An antibody Fv against the transcriptional regulator ImmR

Our starting design was an antibody Fv seated across helices and adjoining loops of ImmR, an HTH-type transcriptional regulator from Lachnospiraceae.

The target: MGMAVISERLIKAREFIGHNRKSFAEMLNIPYRTITNYENGSREPGSDYILKVADVCGCTTDWLLGLSDNPRSNSSYSAIVVQENDPLLKTLCANYEGLNAEGREKLVDYSDDLIQSNKYKKFVSSGILQEKA

The starting design: VH: DVQLQESGPSLVKPSQTLSLTCSVTGDSILYNRWSWIRKFPGNRLEYMGYVVFRGKTSYNPSLKSRISITRDTSKNQYYLDLNSVTTEDTATYYCANQPDGYWGQGTLVTVSA VL: DIVLTQSPATLSVTPGNSVSLSCRASQSVMLDLHWYQQKSHESPRLLIKYTSMRISGIPSRFRGRGRGTRFRLSINSVETEDFGMYFCQQVFDNPSTFGGGTKLEIK

Computed backbone of the complex, before any changes:
């Protein structure tokens, strides 16, 4: 169960953000062969690799390890409650979780810009933000 | 199980835009790579492009000026638009996900005057 | 673009015999090669990903091997349901490309 599930989910996580093995290896500065060995199950990845994949690919470590069926498991808590009332907020939360630290900062900066503008205040659903192009 | 189904016109005139829809059931299109692939007469397959997380796209350079792949996550659908078609765009068009390898049944689109 | 050359173009075989299909890449694709089967009037079916990783539900008589520029798909003891087209696909470099196919037909 564990090794086969982890290998398949490592592949899915990388593909999720649009990377082949070559570009993923370059992005992480990790040898291509190391990635292939983790993904084909011939080598067990350590916790440092699992944590890095979760961070870069925007998925949970629980999902990678086969402990959850949802790669974006915000469901354990208030994310579900918040999302029940606003489909756009659900999408925004999923997007935020899929961003790296730099991307999250840019998203917050954009939301601050919108709040500082008088044009968009008092729009109830305006708390949902689009990432800048 | 994941299922994909293509829909759209079977006949398109030259210079028009070919527009196809892929309807997905059994999985959310938020989470995987969603592709368009076409098969020409004579069994040649061409990878056209994909859409992934946050609507990010990648296109085959041979199609880059003419292709657009978009999605609507609320409908769990993604779309192909191919502009300025010619008879050379006549093919069976497939939607597919990766890495699981589920494909739709394919839809034949004929480009003819 | 990376060109994949499949050989032979057609392979005739009597059920029960074993076959091997070839896919050669114009440059190394490492292990990033997939195999598909397509029967008449059906969509392609992924058999093997990343050279040798058989997809769930695919019979063990299908085996993939290779590295770099040379890849083979073996079918041990061909069954009547195995006849159809077989394609290789590289996912090493963009754009992803497919081979021209091998038709497996009854002898």
């Amino acid at each position: 169960m564990g090794m086969a599930v982890i290998s398949e989910r490592l592949i899915k996580a990388r593909e999720f953000i649009g990377h082949n093995r070559k570009s993923f290896a370059e992005m992480l500065n990790i040898p291509y062969r190391t990635i292939t060995n983790y993904e084909n199950g011939s080598r067990e990845p350590g916790s440092d690799y699992i944590l890095k994949v979760a961070d870069v690919c925007g998925c949970t470590t629980d999902w990678l390890l086969g402990l959850s069926d949802n790669p974006r498991s915000n469901s354990s808590y208030s994310a579900i409650v918040v999302q029940e009332n606003d489909p756009l907020l659900k999408t925004l939360c999923a997007n935020y979780e899929g961003l790296n630290a730099e991307g999250r900062e840019k998203l917050v900066d954009y939301s601050d810009d919108l709040i500082q503008s008088n044009k968009y205040k008092k729009f109830v659903s305006s708390g949902i933000l689009q990432e800048k192009a | 199980d994941v299922q994909l189904q293509e829909s759209g016109p079977s006949l398109v005139k030259p210079s028009q835009t070919l527009s196809l829809t892929c309807s997905v059931t059994g999985d959310s299109i938020l989470y995987n790579r969603w592709s368009w692939i076409r098969k020409f007469p004579g069994n040649r397959l061409e990878y056209m492009g994909y859409v992934v997380f946050r609507g990010k796209t990648s296109y085959n350079p041979s199609l880059k000026s003419r292709i657009s792949i978009t999605r609507d996550t609320s409908k769990n659908q993604y779309y192909l638009d191919l502009n300025s078609v010619t008879t050379e765009d006549t093919a069976t068009y497939y939607c597919a996900n990766q890495p699981d390898g589920y494909w739709g049944q394919g839809t034949l689109v004929t480009v003819s005057a | 673009d990376i060109v994949l050359t499949q050989s032979p173009a057609t392979l005739s075989v009597t059920p029960g015999n074993s076959v091997s299909l070839s896919c050669r890449a114009s440059q190394s694709v490492m292990l990033d090669l997939h195999w598909y089967q397509q029967k008449s009037h059906e969509s392609p079916r992924l058999l093997i990903k990343y050279t040798s990783m058989r997809i769930s539900g695919i019979p063990s008589r299908f085996r993939g091997r290779g590295r770099g520029t040379r890849f083979r798909l073996s079918i041990n003891s061909v069954e009547t349901e195995d006849f159809g087209m077989y394609f290789c696909q590289q996912v090493f470099d963009n754009p992803s490309t497919f081979g021209g196919g091998t038709k497996l037909e009854i002898k």

Every structure and change in binding here was computed, not measured. Numbering is sequential along each chain; binder residues are labelled heavy or light, and all others belong to the target.

The heavy chain lay over target Lys12, Glu15, Phe16 and Gly18, reaching Pro71 and Arg72. The light chain covered Ile11 and Tyr32 and paired charges with Glu8, Arg21 and Lys22. This was our first lead.

1. Basically, light Leu31Trp/Lys49Asn pushed predicted binding far downward. Light Leu31 had made a backbone hydrogen bond to Tyr32, and light Lys49, in the framework, a salt bridge to Glu8. The variant could not be placed reliably, so added bulk and lost charge remained only suspects.

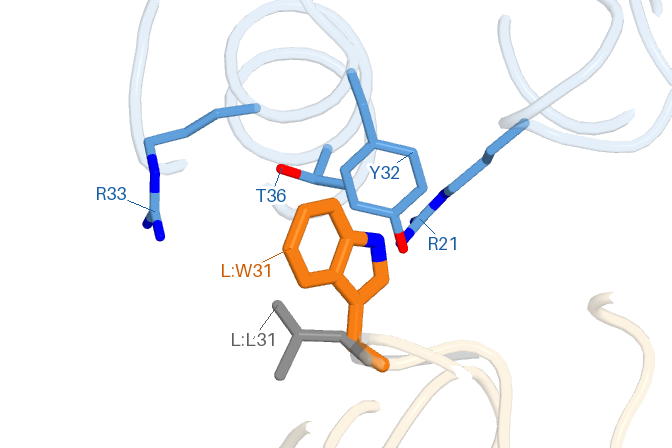
Light Leu31Trp is overlaid on the earlier pose near Tyr32 and Thr36, with the old side chain gray, the new orange and target residues blue. Only one of the repeated predictions is pictured each time, with dashes for its possible hydrogen bonds; a bond that most other predictions lack is treated as absent in the text.

2. The heavy Arg33Lys/light Phe92Tyr variant was predicted to engage the target more strongly than the current lead, and replaced it. Heavy Lys33 kept the salt bridge to Glu15; light Tyr92 still lay against Lys22 and Tyr32, its backbone bonded to Asn20. These unchanged contacts left the gain unexplained.

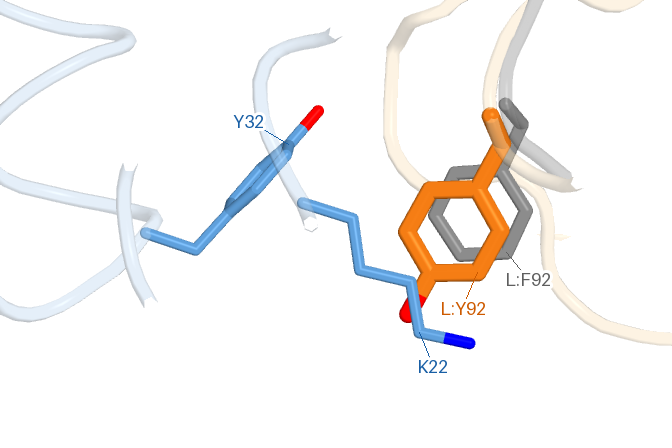
Light Phe92Tyr is shown beside target Lys22 and Tyr32.

3. Variant heavy Phe53Gln/light Leu31Glu, assessed against the target: a gain in predicted affinity, and both edits stayed. In CDR-H2, heavy Gln53 kept the backbone bond to Phe16 and added a hydrogen bond to Arg72, which suits an amide. The pose shifted, and light Glu31 rested on Thr36 instead of bonding to Tyr32.

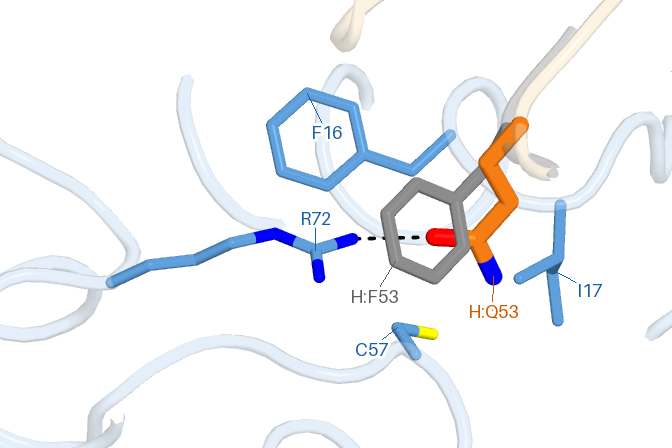
Heavy Phe53Gln is overlaid on the new pose near target Phe16, Ile17 and Arg72.

4. The modelled interface after heavy Asn32Gln/Asp100Glu was plausibly less stable. Both side chains grew by one carbon and gained packing, on Phe16 and Lys12 respectively, and the Lys12 salt bridge survived. But the binder moved, parting heavy Tyr31 from Phe16 and Pro71 and breaking heavy Gln53's backbone bond, which may have outweighed those gains.

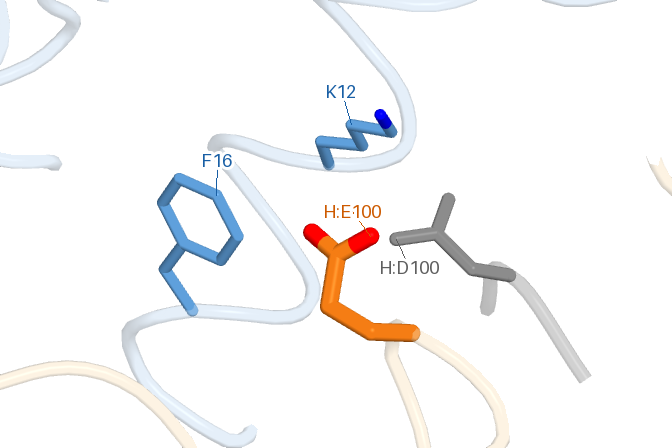
Heavy Asp100Glu is shown with target Lys12 and Phe16.

5. The binder was altered by heavy Tyr50Asp/light Glu31Tyr, and its predicted grip loosened greatly. Heavy Tyr50 had covered Gly18 and hydrogen-bonded to its backbone; the short aspartate found no lasting partner. In a shifted pose, light Tyr31 exchanged the Thr36 contact for a backbone bond to Tyr32. Either edit could have been responsible.

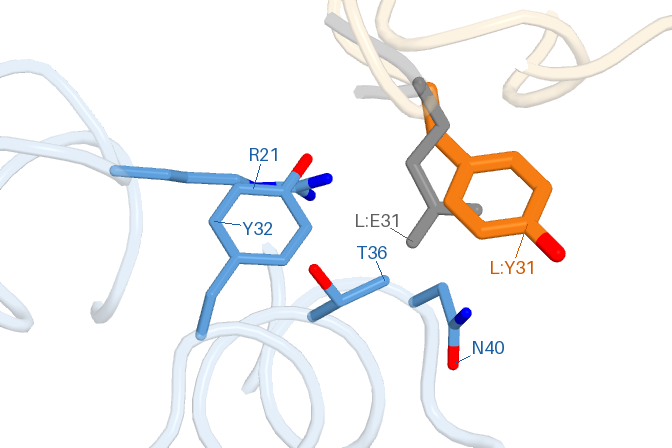
Light Glu31Tyr is shown near target Tyr32 and Thr36.

6. Heavy Tyr31Phe/Pro99Leu basically pushed computed binding upward, giving a new lead. Heavy Phe31 left Phe16 and Pro71 for Tyr77 while keeping Arg72, and heavy Leu99, in CDR-H3, kept Glu15 while trading Ile11 for Lys12. The repositioned binder also brought heavy Leu30 onto Tyr77 and Val81, and heavy Asn32 onto Phe16, so broader packing may have helped.

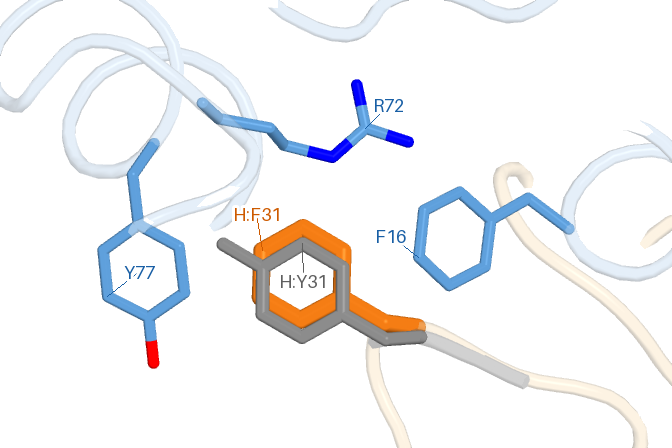
Heavy Tyr31Phe is overlaid on the new pose near target Phe16, Arg72 and Tyr77.

7. The heavy Leu99Ser/light Tyr92Thr variant engaged the target far less strongly than the current lead, by prediction. Serine replaced packing on Lys12 and Glu15 with a hydrogen bond to Glu15, while threonine lost the ring's contacts with Lys22 and Tyr32. The pose slid off Tyr77 and Val81. New polar contacts, including a salt bridge from heavy Arg54 to Asp112, apparently could not compensate.

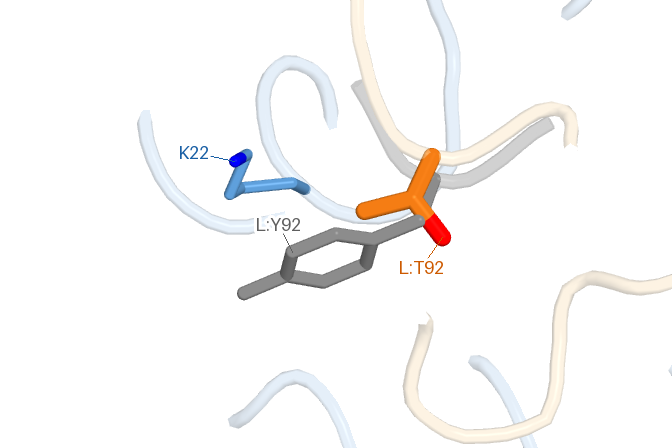
Light Tyr92Thr is overlaid on the new pose beside target Lys22.

8. Variant heavy Phe31Leu/Tyr50Ala, set against the target: essentially no change in predicted affinity, so the current lead stood. Heavy Leu31 settled on Phe16 and Pro71 instead of Arg72 and Tyr77, and alanine gave up Gly18. Perhaps the lost contacts were dispensable, or perhaps the edits offset each other.

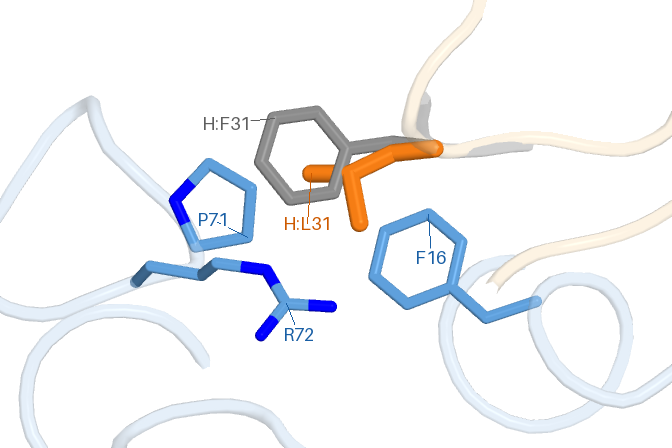
Heavy Phe31Leu is overlaid on the new pose near target Phe16, Pro71 and Arg72.

9. After heavy Leu30Glu/Asn32Gly/Ser58Gly, the modelled interface was plausibly more stable, and all three edits were carried forward. Heavy Glu30 traded hydrophobic contacts with Tyr77, Ile80 and Val81 for a salt bridge to Arg72, which heavy Gln53 released. Heavy Gly32 only grazed the target, and heavy position 58 had no lasting contact before or after. The new charge pair may have helped, as may fresh packing of heavy Phe31 on Pro71 and heavy Lys33 on Glu15.

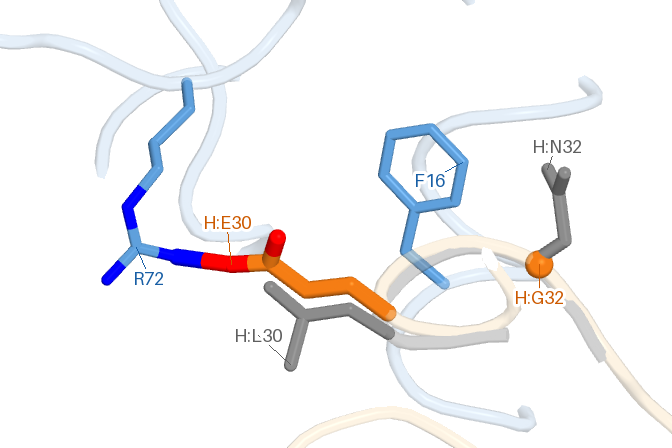
Heavy Leu30Glu/Asn32Gly is overlaid on the new pose near target Phe16 and Arg72.

10. Heavy Tyr50Ala/light Glu31Gln altered the binder next, loosening its predicted grip. In the current lead, light Glu31 formed a salt bridge with target Arg33, which neutral glutamine could not keep. The heavy Tyr50 contacts with Gly18 and the heavy Lys33 bridge also went. Since the alanine had been tolerated in variant 8, the lost charge seemed the likelier cause.

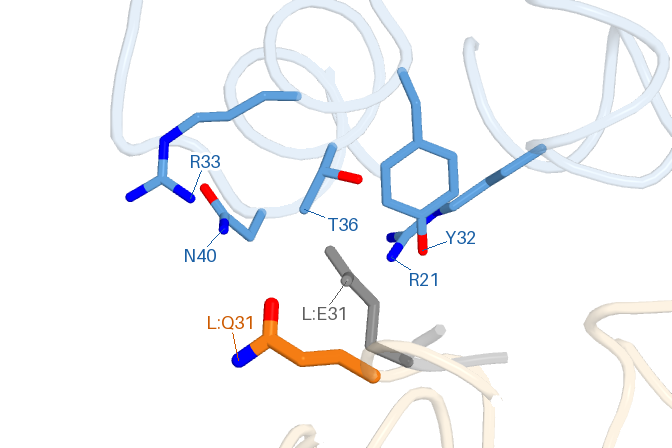
Light Glu31Gln is shown with target Tyr32, Arg33 and Thr36.

11. In short, heavy Phe31Ile/light Lys49Gly drove predicted binding steeply downward. Isoleucine touched Phe16, Pro71 and Arg72 as the ring had, but glycine abandoned the Glu8 salt bridge, and the pose moved. That suggested the framework lysine mattered, although it was never edited alone.

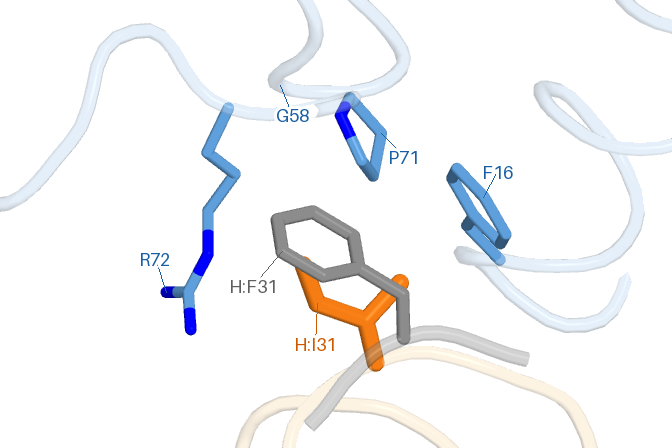
Heavy Phe31Ile is shown among target Phe16, Pro71 and Arg72.

12. The heavy Lys33Gln/light Tyr92Phe variant was computed to engage the target less strongly than the current lead. Glutamine bonded to the backbone of Glu15 instead of pairing with its charge. In the shifted pose, light Phe92 kept Asn20 and Lys22 but lost Tyr32. Both the charge and the hydroxyl may therefore have been useful.

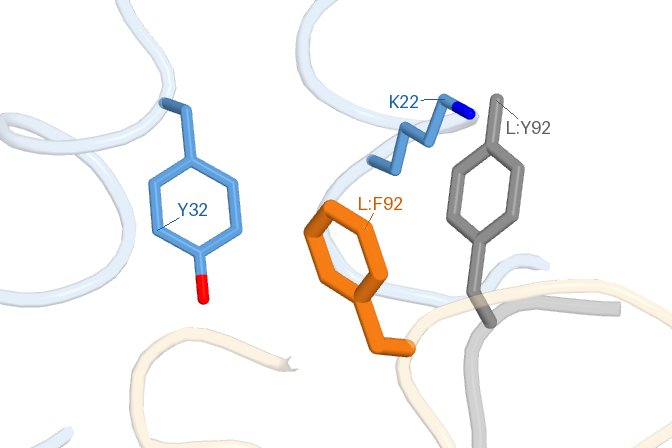
Light Tyr92Phe is shown beside target Lys22 and Tyr32.

13. Variant light Tyr50Gln/Tyr92Glu, judged against the target: a large loss in expected affinity. In CDR-L2, light Gln50 retained Ile11 but lost the packing on Arg21 and hydrogen bond to Arg14. Light Glu92 swapped ring packing for a bridge to Arg21 and a hydrogen bond to Tyr32. The binder shifted, and light Asp93 lost its bridge to Lys22. Polar contacts seemed poor substitutes for these rings.

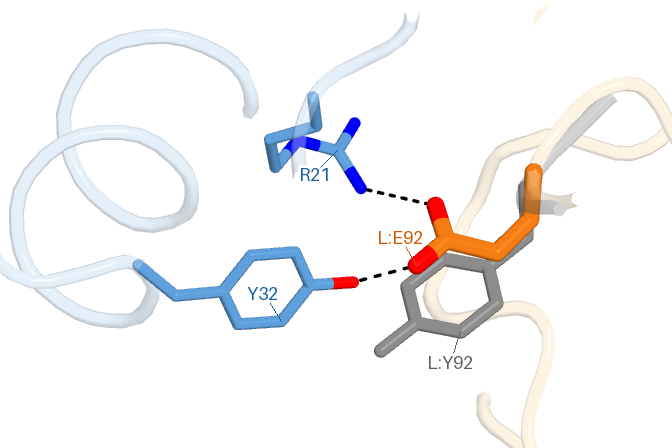
Light Tyr92Glu is overlaid on the new pose near target Arg21 and Tyr32.

14. With heavy Phe31Arg/heavy Gln53Ala/light Glu31Ala, the interface was predicted to be far less stable. Arginine preserved the ring's partners and added a hydrogen bond to the backbone of target Gly58. However, the pose changed, heavy Ala53 lost the bonds to Phe16 and Cys57, and light Ala31 lost target Arg33 and Thr36. Shortening two polar side chains probably cost more than arginine offered.

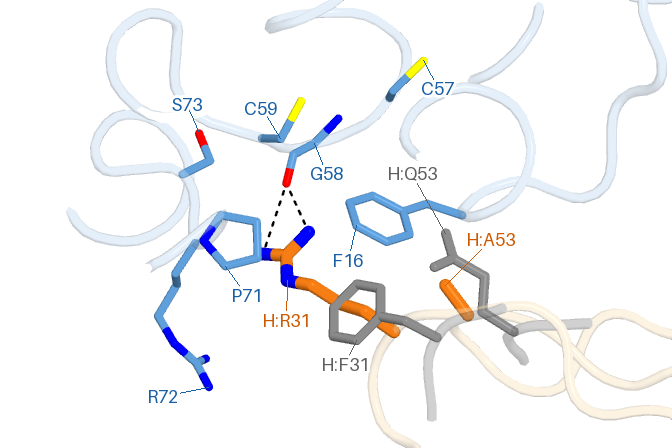
Heavy Phe31Arg/Gln53Ala is shown with target Phe16, Cys57, Gly58 and Arg72.

15. The binder received heavy Gln53Tyr/heavy Leu99Val/light Asn94Asp, and its modelled grip slackened sharply. Tyrosine bonded to Arg72 instead of Cys57, valine touched Lys12 and Phe16 instead of Glu15, and light position 94 still only brushed Asn20. The altered pose lacked the salt bridges to Glu15 and Glu8, so the harm may have been indirect.

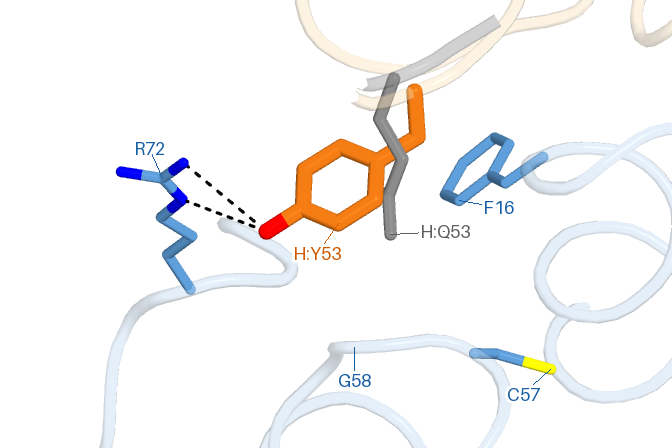
Heavy Gln53Tyr is overlaid on the new pose near target Phe16, Cys57 and Arg72.

16. Basically, heavy Lys33His/light Asp32Arg sent predicted binding far downward. Heavy Lys33 had paired with Glu15, and light Asp32 with Arg21 while hydrogen-bonding to Tyr32. No trustworthy pose emerged, but mostly neutral histidine would probably weaken the first pair, and arginine could turn the second into repulsion.

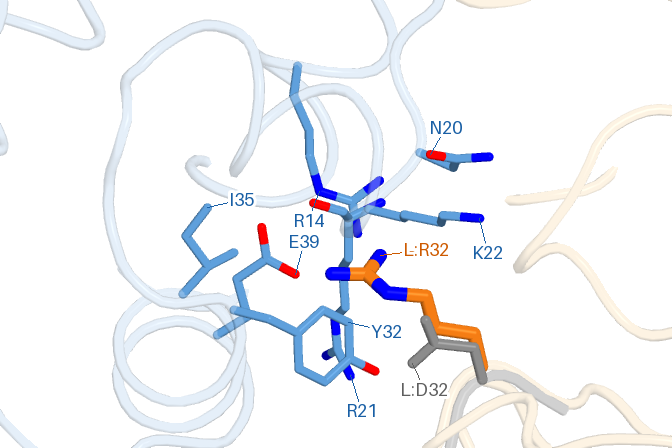
Light Asp32Arg is overlaid on the earlier pose near target Arg21 and Tyr32.

17. The heavy Val52Thr/light Tyr92Thr variant was predicted to engage the target far more weakly than the current lead. Heavy Val52 had nestled against Phe16, Ile17 and Gly18; its polar replacement offered only a hydrogen bond to the Phe16 backbone. The pose moved, and light Thr92 lost Lys22 and Tyr32 as in variant 7, again suggesting that the ring mattered.

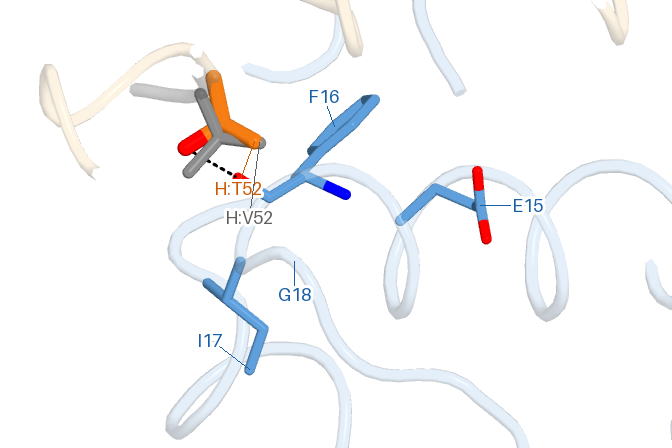
Heavy Val52Thr is shown beside target Phe16, Ile17 and Gly18.

The best design was therefore variant 9, with far better predicted binding than the start and a confidently modelled interface. It carried heavy Leu30Glu/Tyr31Phe/Asn32Gly/Arg33Lys/Phe53Gln/Ser58Gly/Pro99Leu and light Leu31Glu/Phe92Tyr.

Its sequence: VH: DVQLQESGPSLVKPSQTLSLTCSVTGDSIEFGKWSWIRKFPGNRLEYMGYVVQRGKTGYNPSLKSRISITRDTSKNQYYLDLNSVTTEDTATYYCANQLDGYWGQGTLVTVSA VL: DIVLTQSPATLSVTPGNSVSLSCRASQSVMEDLHWYQQKSHESPRLLIKYTSMRISGIPSRFRGRGRGTRFRLSINSVETEDFGMYFCQQVYDNPSTFGGGTKLEIK

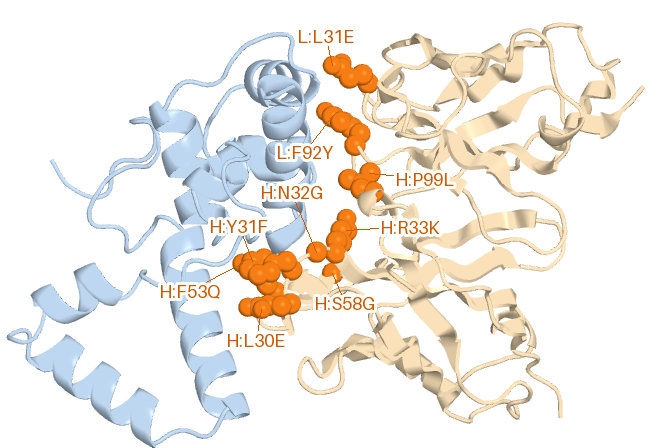
The final complex is shown with the target pale blue, the binder pale orange and side chains that differ from the start as orange spheres.

So what does this target want? Edits always came together, so each position's role is an inference. The predictions favored complementary charges: heavy Glu30, heavy Asp100, light Glu31, light Asp32 and light Asp93 facing target Arg72, Lys12, Arg33, Arg21 and Lys22 respectively, with heavy Lys33 facing Glu15 and light Lys49 facing Glu8.

Between those pairs, they favored packing: an aromatic ring, preferably tyrosine, at light 92 against Lys22 and Tyr32, light Tyr50 over Ile11 and Arg21, and heavy Leu99 on Glu15. Around Phe16 they favored hydrophobic side chains at heavy 31 and 52, beside a hydrogen-bonding glutamine at heavy 53. They disfavored variants that removed or reversed the paired charges, or traded the light-chain rings for smaller polar side chains, even when new hydrogen bonds appeared.